A lysine on one strand of the target, a cupin domain-containing protein from Rubrobacter, marked the site where this nanobody was placed. Beside it lay a nonpolar patch of valine and leucine, and the target's N-terminal loop brought arginines to the same site.

Target sequence: MEKRPHPGSERPLRGSVQRFDLGEEGRRLRSERTYEERRRNAITLRKGEGMNVVLLAMGAGDRLNEHAAPGPFGLTVLEGRVRFEAAGEASEVGEGVLITCDAGVRHSVEALEDALCLLTVAGARSGIGGS

Starting nanobody sequence: QVQLVESGGGLVQPGGSLRLSCAASGRDFSDYDMNWVRQPPGKGLEWVSGIDSILDAKTYADSVEGRFTIIRDNDKKMVYLQMTSLKTEDTAVYYCARTHEFGEKPDYEGQGTQVTVSS

The two are predicted to dock like this:
Amino acid sequence: MEKRPHPGSERPLRGSVQRFDLGEEGRRLRSERTYEERRRNAITLRKGEGMNVVLLAMGAGDRLNEHAAPGPFGLTVLEGRVRFEAAGEASEVGEGVLITCDAGVRHSVEALEDALCLLTVAGARSGIGGS
Amino acid sequence: QVQLVESGGGLVQPGGSLRLSCAASGRDFSDYDMNWVRQPPGKGLEWVSGIDSILDAKTYADSVEGRFTIIRDNDKKMVYLQMTSLKTEDTAVYYCARTHEFGEKPDYEGQGTQVTVSS
Repeated sequence: MEKRPHPGSERPLRGSVQRFDLGEEGRRLRSERTYEERRRNAITLRKGEGMNVVLLAMGAGDRLNEHAAPGPFGLTVLEGRVRFEAAGEASEVGEGVLITCDAGVRHSVEALEDALCLLTVAGARSGIGGS
Repeated sequence: QVQLVESGGGLVQPGGSLRLSCAASGRDFSDYDMNWVRQPPGKGLEWVSGIDSILDAKTYADSVEGRFTIIRDNDKKMVYLQMTSLKTEDTAVYYCARTHEFGEKPDYEGQGTQVTVSS
């Protein structure tokens, strides 16, 4: 298995128009040694210009412990099922479901089966002033 | 060029607490995932904790979970490690280190700060 290109230096993290095959990216994540060793893997598809995009593979039982994101975000379940807990409530979320969450809301995510999720997160614009 | 400076270490008794600080210089601090790693005497580097730049999701090594808390302050360009219930096994030089994405092995850039837990 070939090494993943280093972000920024060998793989651009942004561009005016970018295209990703999420099925192909998901298969890559699950084939990498990191996933075999940790039952979790992720790749940053885009970072900057106000929007961050991460593809996350979680093995069954994997858990993102309670935290709060610095920007509002969407979590889209592409494969599998997760349990999303926030504000004292829990929901089980399956394929094709999108959850949005405001910045600062504490939440946790548990993979109920092997899952593939797309995270779209609002972020700060980098210094591109009057371009 | 980012530079990282660790501080806050010291000598503490078992069960005690310390708060380590990592001051970053340079632009784009908020773009990096931040990590704490440590090197116990006579051993190699061991990852302790991380906080990602996108979700602020916090992760911990099994040996410190429940006792240590990683904290990130992008405005001050600081990362902290709040340590409680310290054990002699926590004795090490502690470093902060940046990474760009999940799965990348952190490598330290600073001199570190010594934590010694001894009665």

Every structure and every effect on binding described here was computed, not measured. Residues are numbered sequentially along each chain, not by an antibody scheme.

That lysine, target Lys47, formed hydrogen bonds with binder Ser53 and the backbone of binder Asp31. The binder's Ile54 and Leu55 together covered target Asn52, Val54, Leu119 and Val121. In the binder's third variable loop, Glu101 formed salt bridges with target Arg4 and Arg11, while Phe102 lay against target Thr34, Arg38, Arg40, Asn41 and Ala42.

The first mutant combined the binder edits D33E, I54L and H100Y, and was far less likely to bind, by the model. Binder Asp33 had only grazed target Lys47, Ile54 had rested on target Asn52, Val54 and Val121, and His100 had leaned on target His6 and Pro7. The mutant could not be placed reliably, so there were no new contacts to inspect and no way to blame one edit. The starting design was kept.

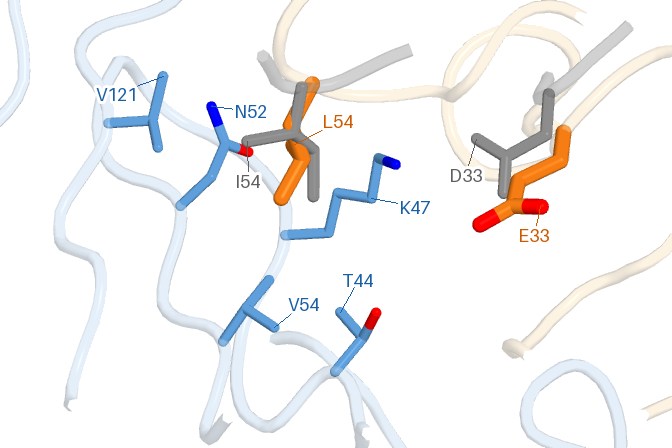
The I54L and D33E edits are shown near target Lys47, Asn52, Val54 and Val121, with old side chains in gray, new ones in orange and target residues in blue. Dashes in these pictures mark polar contacts in a single prediction; a bond that most other predictions lack is treated as absent in the text.

With L55D, computed binding went down sharply. Binder Leu55 had nestled against target Leu119 and Val121, and with aspartate there no dependable pose emerged. Burying a carboxylate against nonpolar side chains strips away its water without offering it a partner, which probably explains the loss.

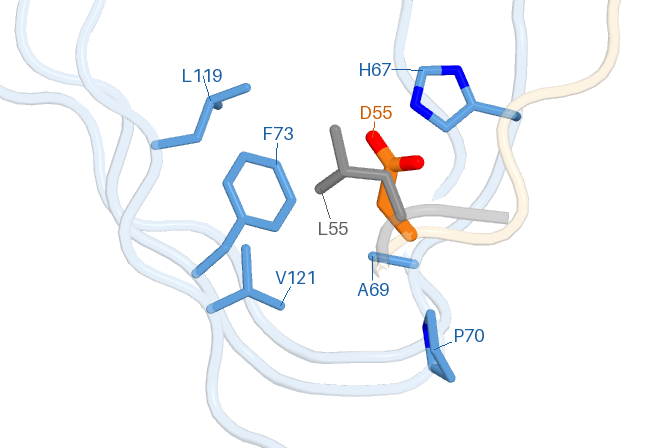
The L55D mutant is laid onto the earlier design's pose, near target Phe73, Leu119 and Val121.

A57V was predicted to stabilize the complex. Binder Ala57 had touched target His67, and valine kept the same partner. Its extra methyl groups may have filled the space beside the histidine ring more fully, since a contact can improve without reaching a new residue. This mutant became the best design so far.

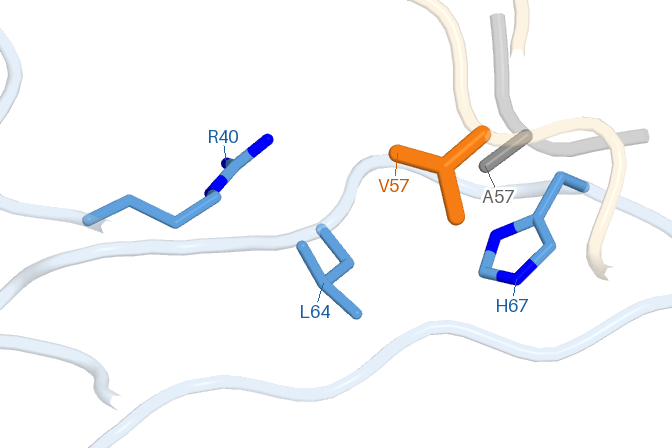
The A57V edit is shown with target Arg40, Leu64 and His67.

Adding H100Q, E101D and G103N made computed binding go up. Binder Gln100 kept the histidine's contact with target Pro7, reached target Leu13 and made a backbone hydrogen bond to target Lys47. Binder Asp101, shorter than glutamate by one methylene, preserved the salt bridges to target Arg4 and Arg11, the contact with Pro7 and the hydrogen bond to the Thr44 backbone, and it added a hydrogen bond to the Thr44 side chain. Where binder Gly103 had only brushed target Thr34, asparagine rested against it and hydrogen-bonded to target Thr34 and Asn41.

The neighbours adjusted too. Binder Asp33 gained a salt bridge with target Lys47, and binder Phe102 left target Thr34, Arg38 and Arg40 for Ile43, while its backbone bonded to target Arg4. The loop seemed to have settled differently as a whole, so no single edit could take the credit. All three were carried forward.

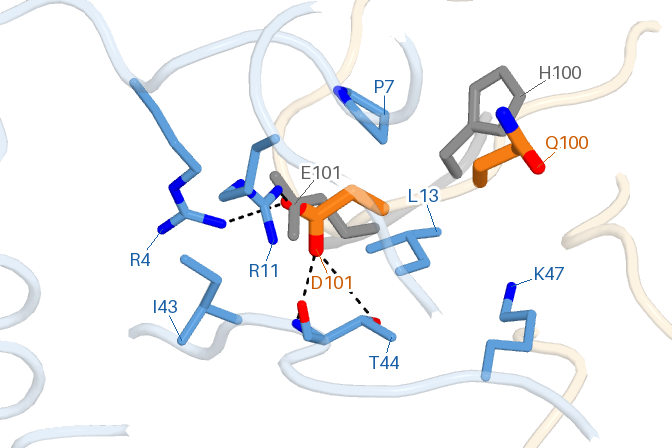
The E101D and H100Q edits appear among target Arg4, Pro7, Arg11, Leu13, Thr44 and Lys47.

The D56G mutant was more likely to bind, by the model. Binder Asp56 had pressed against target Pro70, whereas glycine only skimmed target His67, Ala68 and Pro70. New contacts therefore did not explain the gain. Removing a charge from beside a nonpolar ring may have helped, or glycine may have let the backbone turn more easily. Gly56 joined the best design so far.

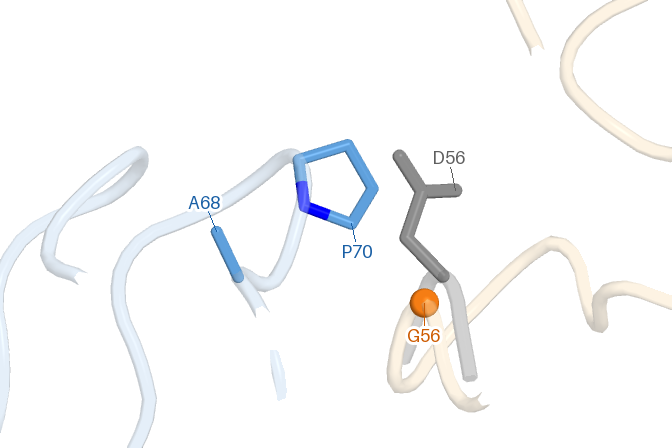
The D56G edit is shown beside target Ala68 and Pro70.

D101I was predicted to destabilize the complex severely. Binder Asp101 had paired with target Arg4 and Arg11, touched Pro7 and hydrogen-bonded to Thr44, but the isoleucine mutant had no trustworthy placement. A hydrocarbon side chain can neither balance the arginines' charge nor accept hydrogen bonds, which suggested that the acid served as an anchor.

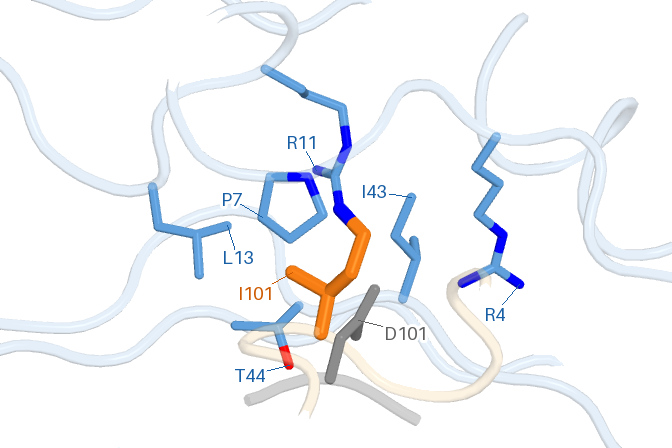
The D101I edit is shown with target Arg4, Pro7, Arg11 and Thr44.

After F102N, computed binding fell steeply. The ring of binder Phe102 had covered target Ala42, Ile43 and Val54, while asparagine made only glancing contact with target Arg4 and Ile43. Target Lys47 also lost its salt bridge to binder Asp33 and its bond to the backbone of binder Gln100. A small polar amide was probably a poor substitute on this nonpolar surface, and new packing by binder Asp31 and Ile54 did not compensate.

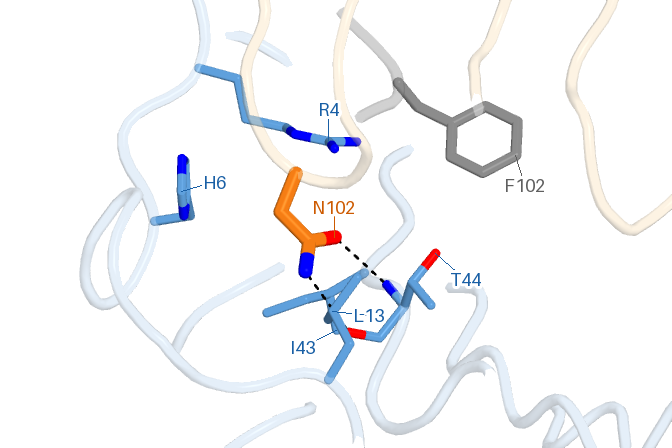
The F102N edit is shown with the old binder laid onto the new pose, near target Arg4, Ile43 and Thr44.

Y32H left computed binding essentially unchanged. Neither tyrosine nor histidine at binder position 32 held a lasting contact with the target, although binder Asp31 and Asp33 on either side engaged target Lys47. Adjacent residues in a loop can have very different roles. The best design so far retained Tyr32.

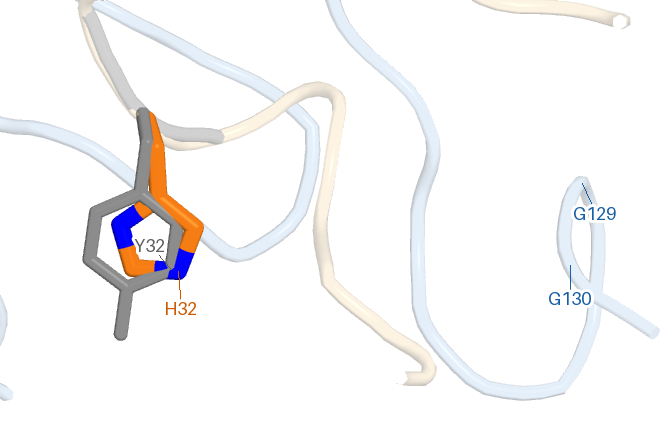
The Y32H edit is drawn with target Gly129 and Gly130.

N103A made the nanobody much less likely to bind, by the model. Binder Asn103 had lain against target Thr34 and hydrogen-bonded to target Asn41, and alanine scarcely reached either. The links from binder Asp33 and Gln100 to target Lys47 disappeared, as did the bond from binder Asp101 to the backbone of target Thr44. The amide may therefore have helped to position the whole loop, and it stayed.

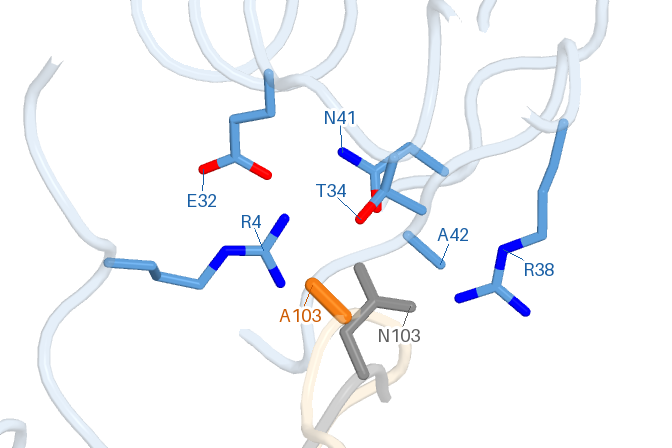
The N103A edit appears with target Arg4, Glu32, Thr34 and Asn41.

Together, V57A, D101E and N103S were predicted to destabilize the complex greatly. Binder Ala57 kept target His67 but lost target Leu64, which valine reached in the best design so far. Binder Glu101 retained the arginine salt bridges but not the bond to the side chain of target Thr44, and Ser103 bonded to target Arg4 instead of meeting Thr34 and Asn41. Binder Phe102 returned to target Thr34, Arg38 and Arg40, while Asp33 and Gln100 let go of target Lys47. The interface thus resembled the starting one, though each edit's share of the loss remained unknown.

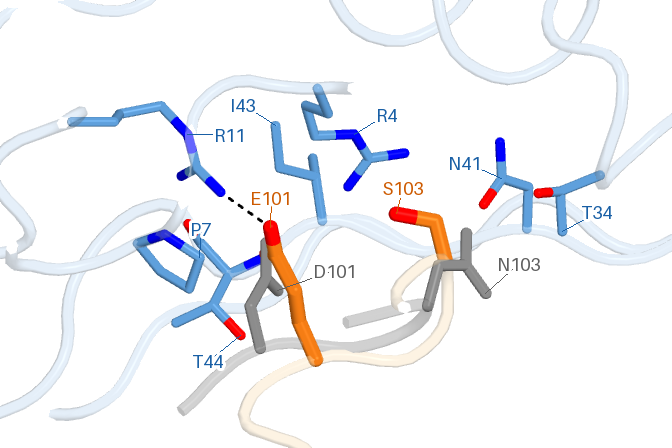
The D101E and N103S edits are shown with target Arg4, Arg11, Thr34, Asn41 and Thr44.

The mutant carrying D28E, I54T and F102K showed a large drop in computed binding. Binder position 28 had no persistent target contact with either acid. Binder Thr54 kept target Asn52, Val54 and Val121 but lost the isoleucine's contact with Lys47. Binder Lys102 still lay across target Ala42, Ile43 and Val54, without the backbone bond to Arg4. Placing a hydroxyl and a charge on largely nonpolar surfaces was a plausible cost, although the edits were not separated.

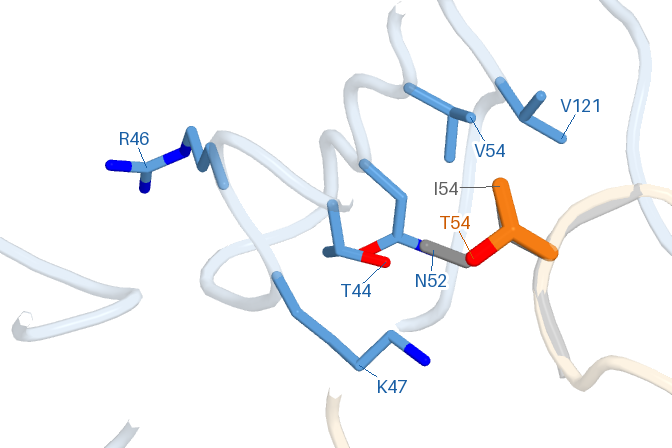
The I54T edit is shown near target Lys47, Asn52, Val54 and Val121.

D31T, D33E and F102Q gave a mutant that was far less likely to bind, by the model. Binder Thr31 kept the backbone bond to target Lys47 and Glu33 kept the salt bridge, but binder Ser53 lost its bond to that lysine. Binder Gln102 touched the same nonpolar residues as phenylalanine and lost the backbone bond to target Arg4. These modest changes explained the large effect only in part. Glutamine may have covered the patch less well than a ring, but the other edits could also have contributed.

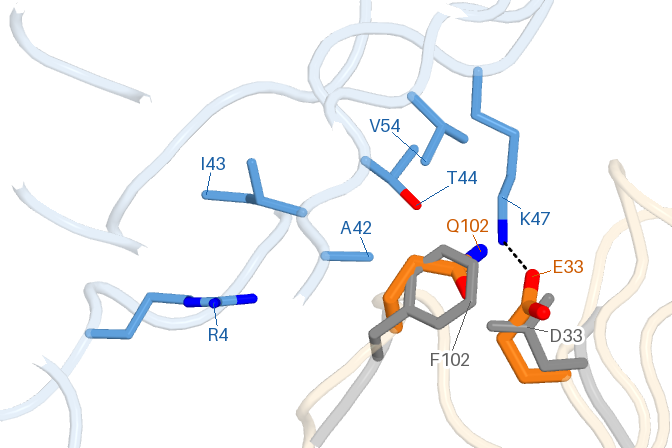
The F102Q and D33E edits are drawn with target Arg4, Ala42, Ile43, Lys47 and Val54.

N103T sent computed binding far down. Unlike asparagine, which met target Thr34 and Asn41, binder Thr103 found no stable partner. The nanobody shifted on the target, binder Asp33 and Gln100 lost their links to target Lys47, and binder Asp101 came away from target Pro7. Polarity alone was apparently not enough here, perhaps because the short, branched threonine lacked the amide's reach.

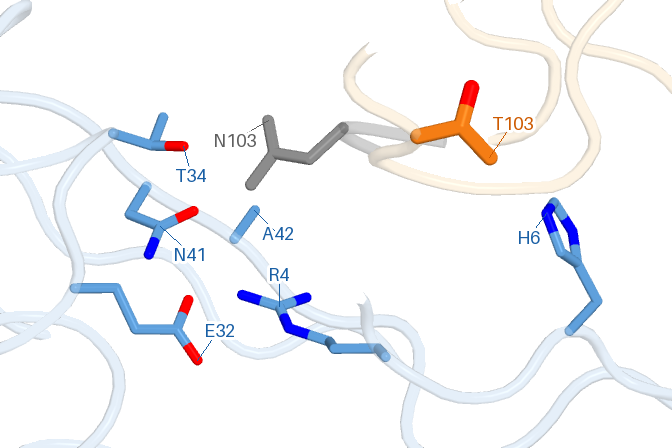
The N103T edit is shown with target Thr34, Asn41 and Ala42.

The combination of S53V, L55P and E104R was predicted to destabilize the complex strongly. Binder Ser53 had hydrogen-bonded to target Lys47, Leu55 had sat on target Val54 and Leu119, and Glu104 had touched target Pro7. No credible arrangement was found for the mutant. Valine removed a hydroxyl, proline constrained the backbone, and arginine reversed a charge near the target's arginine-bearing loop, so any of them could have been responsible.

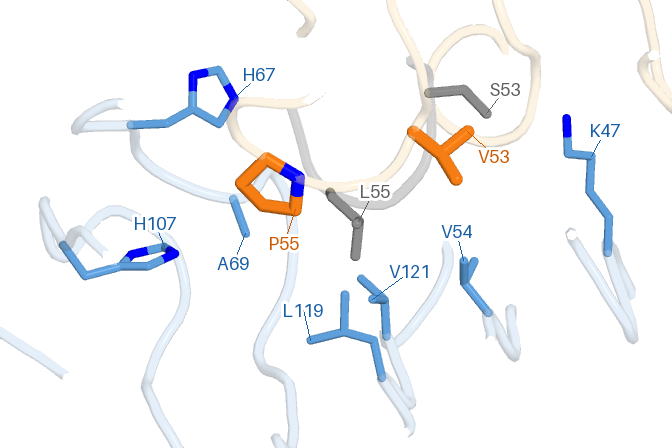
The L55P and S53V edits appear near target Lys47, Val54, Leu119 and Val121.

With I54V, the nanobody was about as likely to bind as before, by the model. The binder's new valine met the same target residues as isoleucine had, namely Lys47, Asn52, Val54 and Val121. Both side chains are nonpolar and branch at the beta carbon, so the extra carbon of isoleucine seemed dispensable. The edit was not adopted.

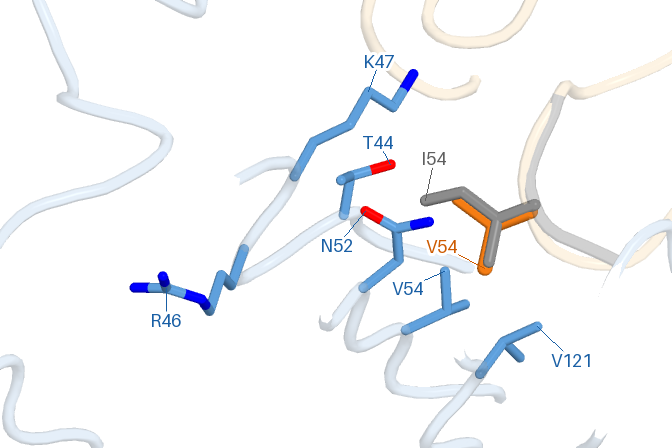
The binder's I54V edit is shown with target Lys47, Asn52, Val54 and Val121.

L55Q lowered computed binding by a wide margin. Binder Leu55 had contacted target Val54 and Leu119. Glutamine kept target Leu119, touched Phe73 and hydrogen-bonded to His67 and His107, while binder Val57 lost target Leu64. A buried amide gives up its hydrogen bonds to water, so the new bonds probably brought too little to offset the lost nonpolar packing. Leucine remained.

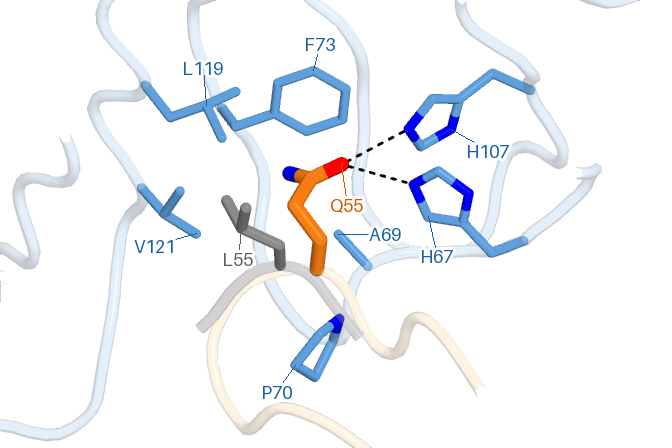
The L55Q edit is shown among target His67, Phe73, His107 and Leu119.

D101L was predicted to destabilize the complex heavily. The edit removed the binder carboxylate that had engaged target Arg4, Arg11 and Thr44, and the mutant's position on the target became uncertain. Leucine fared like isoleucine despite its different branching, whereas aspartate and glutamate had each supported the salt bridges. This pointed to the missing charge as the likely cause.

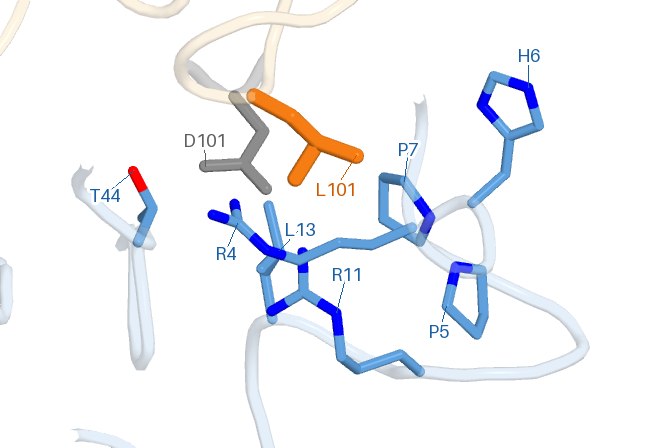
The D101L edit is drawn with target Arg4, Pro7, Arg11 and Thr44.

The best design overall was the one reached with D56G, which also carried A57V, H100Q, E101D and G103N. It was far more likely to bind than the starting nanobody, by the model, and its interface was predicted with confidence.

Final nanobody sequence: QVQLVESGGGLVQPGGSLRLSCAASGRDFSDYDMNWVRQPPGKGLEWVSGIDSILGVKTYADSVEGRFTIIRDNDKKMVYLQMTSLKTEDTAVYYCARTQDFNEKPDYEGQGTQVTVSS

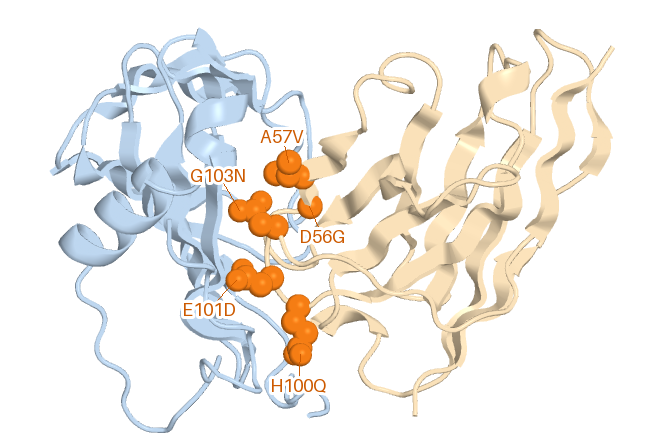
The whole final complex is shown with the target in pale blue, the binder in pale orange and the side chains that differ from the start as orange spheres.

Against this target, the predictions favored a binder loop with an acid at position 101 for target Arg4 and Arg11, phenylalanine at 102 for target Ala42, Ile43 and Val54, and asparagine at 103 for target Thr34 and Asn41. The preferred version of that loop had Gln100 and Asp101, though neither was shown to be an improvement on its own. Over the target's nonpolar strand surface, the predictions favored isoleucine or valine at binder position 54 and leucine at 55, followed by glycine at 56 and valine at 57. Target Lys47 was held by binder Asp33, Ser53 and the backbones of Asp31 and Gln100. The changes to avoid, by the model, were a nonpolar side chain at binder position 101, a polar or charged one at 55 or 102, and a shorter replacement for the amide at 103.